Side-chain swaps in a nanobody against 3-dehydroquinate dehydratase

The starting design is a 116-residue nanobody that sits against a helix and a neighboring strand of 3-dehydroquinate dehydratase from Bacteroidota. Every structure and outcome here is a computed prediction, untested in the lab.

Target sequence: MKIKIMNGPNLNLLGTRQPELYGSTRFEDYFATLSAHFPEVTLSYFQSNHEGALIDELQLMIGQYDGLILNPAAYGHTSIALADALACLDMPIIEVHISDIYQREAYRQHTYTAAYAQHMITGKGLEGYKEAIEKLLRKS

Starting nanobody: QLQLVESGGGLVQAGGSLRLSCTASGSLYLEGWFRQGPGKEREFVAVIIVSTGRTYYVDSVKGRFTISRDNAKNTLYLQMNSLKSEDTAVYYCAAQRWGPILRFYWGKGTRVTVSS

Residues are numbered sequentially along each chain, not by an antibody scheme. On the target's helix, the binder's L30 and I49 rest against A32, its R54 and Y56 meet D29, and its F44 and V47 cover A36. Binder residues F34, F104 and W106 gather around the target's P39, in the loop after the helix. The binder's long third loop then runs beside the strand, where P100 and L102 make backbone hydrogen bonds to the target's S44 and L43.

Round 1 tries F104I, which is expected to hurt badly. The binder's F104 lies across target residues S35, A36 and P39, and with isoleucine there is no reliable prediction of how the nanobody sits. A shorter, branched side chain probably cannot cover the end of the helix as a flat ring does.

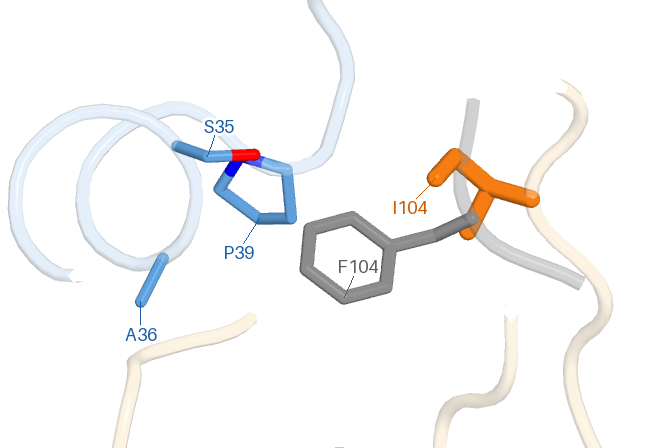
F104I laid onto the earlier pose near target S35, A36 and P39, with the old side chain gray, the new one orange and target residues blue. In every panel, a dashed line is a polar contact in that particular model; the description keeps to bonds found in a majority of the models.

Round 2 makes the swap Y29W, and it is expected to help. The binder's tyrosine only grazes the target's E28, F31 and A32, whereas tryptophan settles against F31 and A32. Its larger ring system seems to reach a nonpolar patch that tyrosine leaves mostly uncovered. This variant becomes the running best.

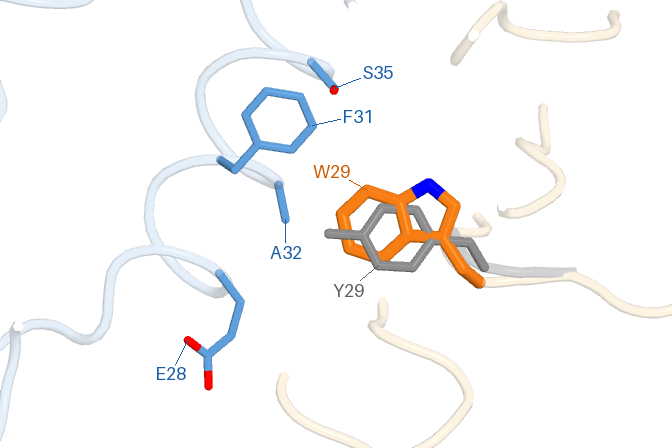
Y29W beside target E28, F31, A32 and S35.

In round 3, R54Q is expected to make little difference. The binder's arginine forms a salt bridge with the target's D29, while glutamine finds no lasting contact. Elsewhere, binder Q96 gains a hydrogen bond to target S35, a contact that comes and goes between variants. It may compensate, or the salt bridge may be worth little, as is common near water. The running best keeps R54.

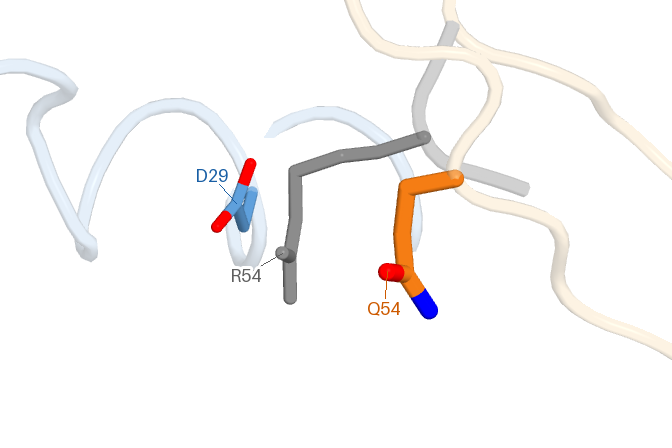
R54Q beside target D29.

Round 4 brings Y56E, a swap expected to hurt. The binder's tyrosine leans on target D29 and T33, but glutamate keeps only T33, perhaps because D29 repels its negative charge. Binder W29 also loses its contact with target F31, although the bond from Q96 to target S35 appears. Tyrosine stays.

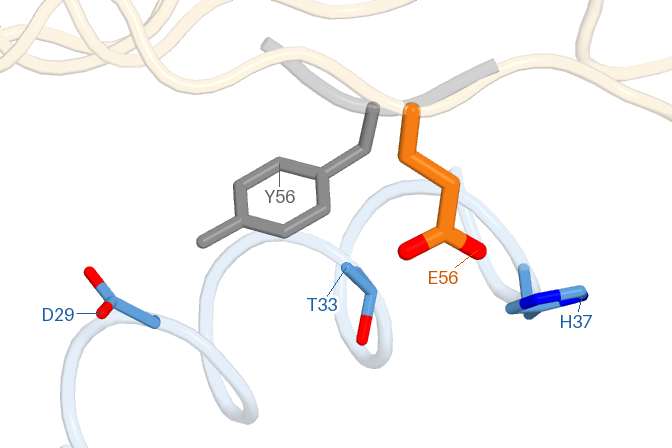
Y56E with target D29, T33 and H37.

For F104K, in round 5, the expectation is that it hurts a great deal. The ring that covers target S35, A36 and P39 is gone, and the nanobody can no longer be placed with confidence. Lysine is flexible and charged, likely a poor match for this mostly nonpolar spot, so F104 remains.

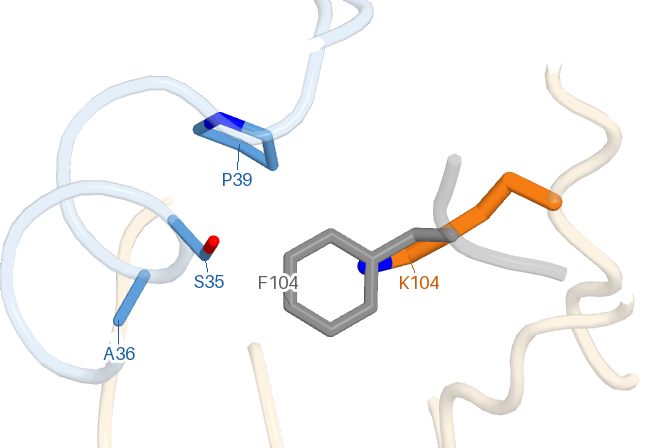
F104K laid onto the earlier pose near target S35, A36 and P39.

Round 6 pairs L102F with R103T, and together they are expected to help. At binder position 102, phenylalanine keeps leucine's contact with target F31 and its backbone bond to L43, and now presses against L43 as well. At 103, both arginine and threonine merely brush target T42. Fuller nonpolar packing between helix and strand is a plausible reason, though neither swap is tested alone. Both enter the running best.

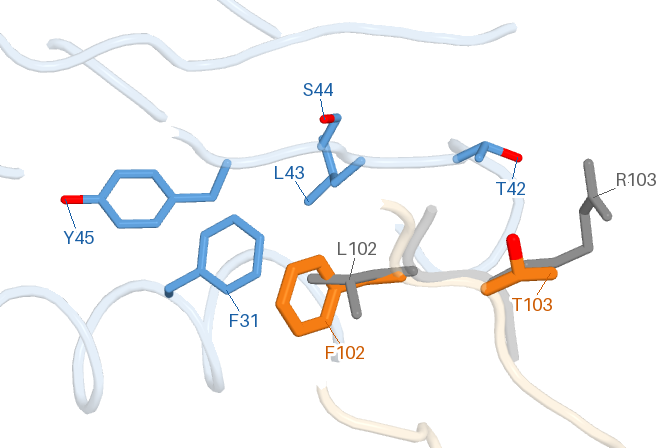
L102F and R103T with target F31, T42, L43, S44 and Y45.

Y56H, in round 7, is expected to be roughly neutral. In the running best, the binder's Y56 rests on target T33, and histidine does the same. A smaller ring appears to be enough for that contact, but the running best retains tyrosine.

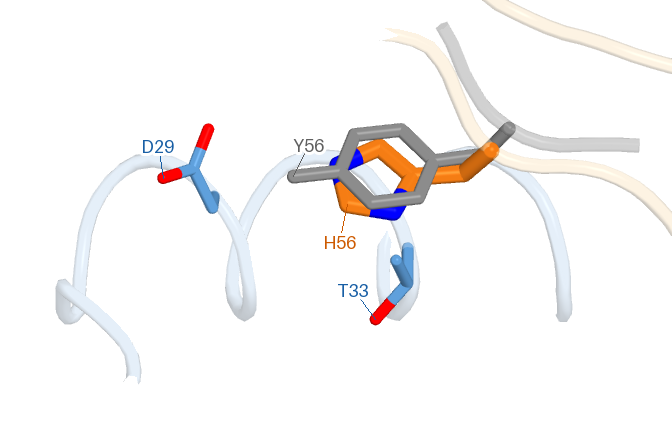
Y56H beside target D29 and T33.

Round 8 combines Y56D and Q96S, which are expected to hurt severely. Beforehand, binder Y56 touches target T33 and Q96 just reaches target S35; afterward, no dependable pose emerges. Aspartate would put a negative charge near target D29, as glutamate does, and serine would shorten the reach toward S35. Either could be responsible, and neither is kept.

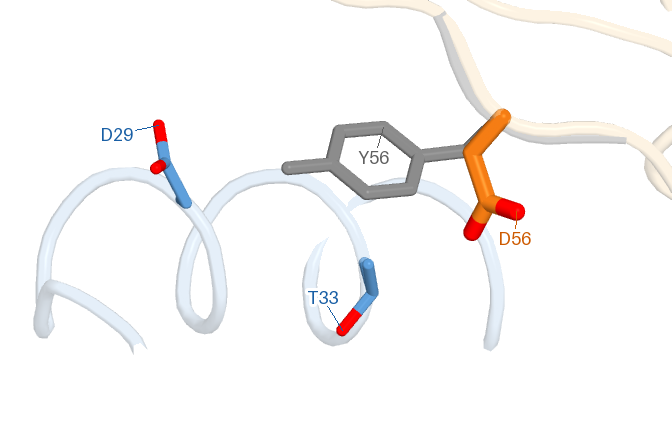
Y56D laid onto the earlier pose near target D29 and T33.

Round 9 makes I101L and T103R, a pair expected to help. The binder's isoleucine only skims the target, while leucine, branching farther from the backbone, fits against K2, T42 and Y65. The restored arginine now lies against target T42, and binder Q96 bonds to target S35 again. Both new side chains may improve the fit over the strands, so the credit cannot be divided. The running best now differs from the start by Y29W, I101L and L102F.

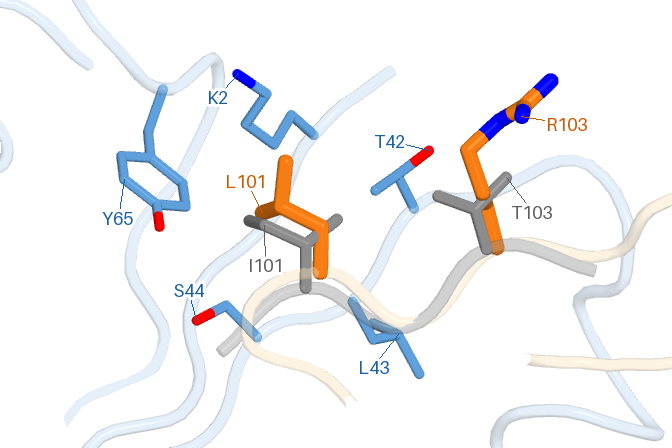
I101L and T103R with target K2, T42, L43, S44 and Y65.

In round 10, L101Y and F102L are expected to hurt considerably. Tyrosine at binder position 101 reaches the same target residues as leucine: K2, T42 and Y65. Leucine at 102 keeps the backbone bond to target L43 but gives up the packing there, and the bond from Q96 to target S35 disappears. These modest changes do not fully explain so large a drop. The pair is set aside.

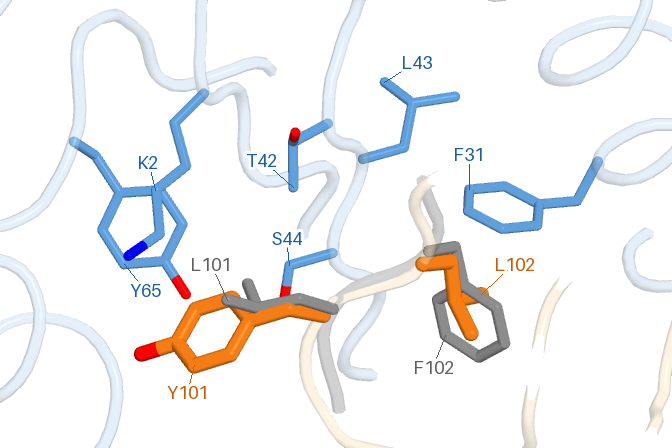
L101Y and F102L with target K2, F31, T42, L43, S44 and Y65.

Round 11 introduces G99S and L101P, expected to hurt greatly. Binder position 99 has no stable target contact either way, while proline at 101 keeps T42 but loses K2 and Y65. Binder P100 also loses its backbone bond to S44, F102 its packing on L43, and Q96 its bond to S35. Proline restricts the backbone and replacing glycine removes flexibility, so either swap might distort the loop. The running best is unchanged.

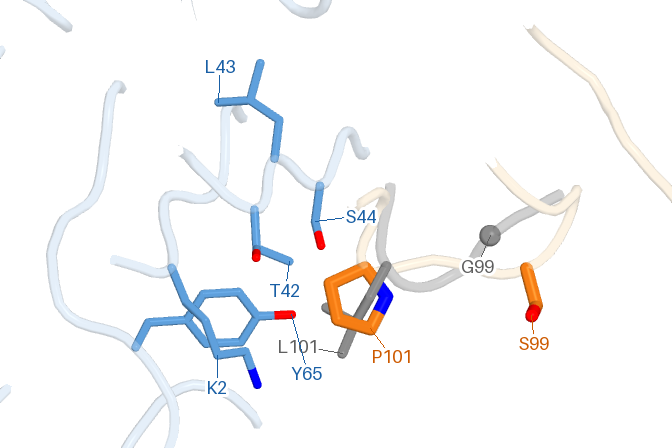
L101P and G99S with target K2, T42, L43, S44 and Y65.

Round 12 tests Q96F, which is expected to hurt a lot. The binder's glutamine hydrogen-bonds to target S35, and with phenylalanine the pose becomes uncertain. Earlier variants sit well without that bond, so the bulk of the ring may matter more than the lost polar contact. Q96 stays.

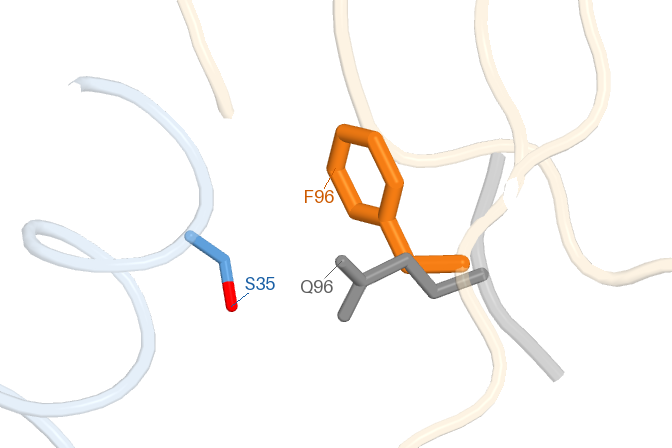
Q96F laid onto the earlier pose near target S35.

The swap in round 13, F104Y, is expected to hurt. Tyrosine still lies against target S35 and P39 and adds hydrogen bonds to the backbone of S35 and A36, but it loses the packing on A36. The new bonds may not repay the cost of taking a hydroxyl out of water. The setback is milder than with isoleucine or lysine, consistent with a preference for a ring, and phenylalanine is retained.

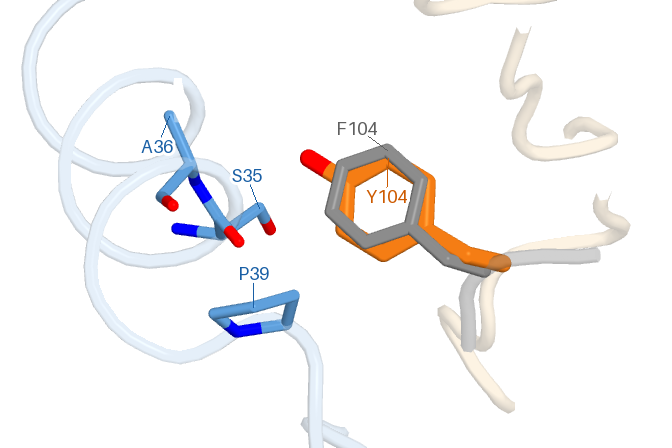
F104Y with target S35, A36 and P39.

Round 14 joins L30F to F102V, and the pair is expected to hurt heavily. In the running best, binder L30 touches target A32 and F102 spans target F31 and L43; the variant has no trustworthy pose. Phenylalanine might crowd the helix, or valine might be too short to bridge helix and strand. Both swaps are dropped.

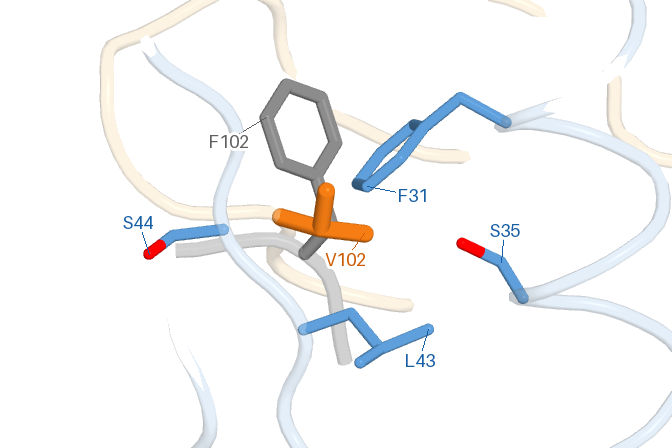
F102V with target F31, S35, L43 and S44.

In round 15, L30H and R103Q are expected to hurt sharply. They replace the binder side chains resting on target A32 and T42, and the placement becomes too uncertain to read new contacts. Polar histidine may suit the alanine's methyl group less than leucine does, but the change at 103 could also contribute. Neither carries forward.

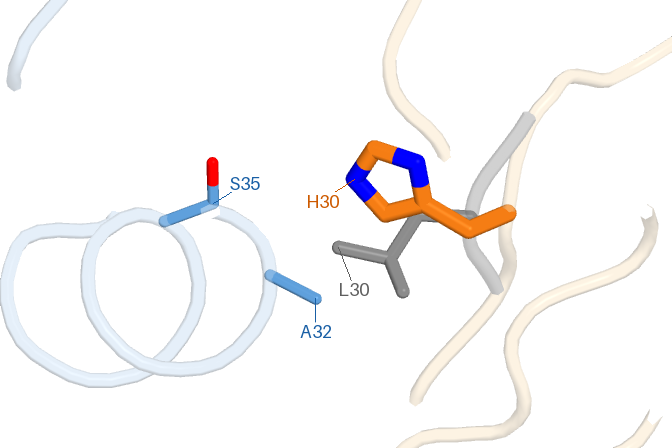
L30H laid onto the earlier pose near target A32 and S35.

The best design overall comes from round 9. It carries Y29W, I101L and L102F, has a confidently modelled interface, and is predicted to be far better than the start.

Final nanobody: QLQLVESGGGLVQAGGSLRLSCTASGSLWLEGWFRQGPGKEREFVAVIIVSTGRTYYVDSVKGRFTISRDNAKNTLYLQMNSLKSEDTAVYYCAAQRWGPLFRFYWGKGTRVTVSS

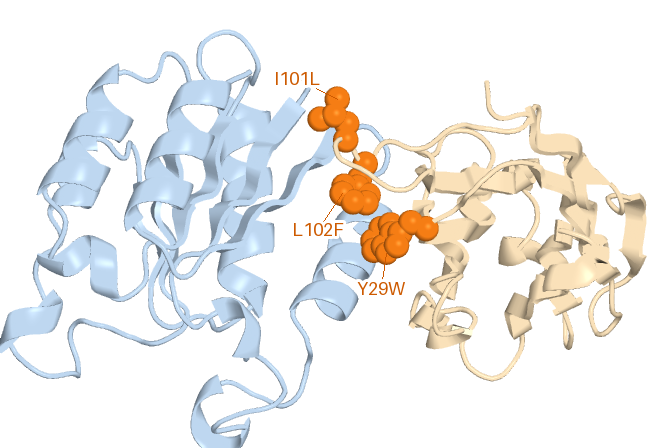
The final complex, with the target pale blue, the binder pale orange and the side chains changed by Y29W, I101L and L102F as orange spheres.

Against this target, the predictions favor close, mostly nonpolar packing along the helix and its neighboring strand. On the binder, that means tryptophan at 29 for target F31 and A32, and phenylalanine at 104 for S35, A36 and P39. Along the strand, they favor binder L101, F102 and R103 as a set, with the backbone bonds to target L43 and S44 intact. Glutamine suits binder position 96, and leucine is the safest choice at 30, though it is only ever changed alongside another residue.

The binder has more freedom at 54, which tolerates glutamine, and at 56, which accepts histidine. The predictions argue against an acidic residue at 56 near target D29, a bulky ring at 96, and isoleucine, lysine or even tyrosine at 104. On the less direct evidence of paired swaps, they also discourage shrinking position 102 or stiffening the loop around 99 to 101.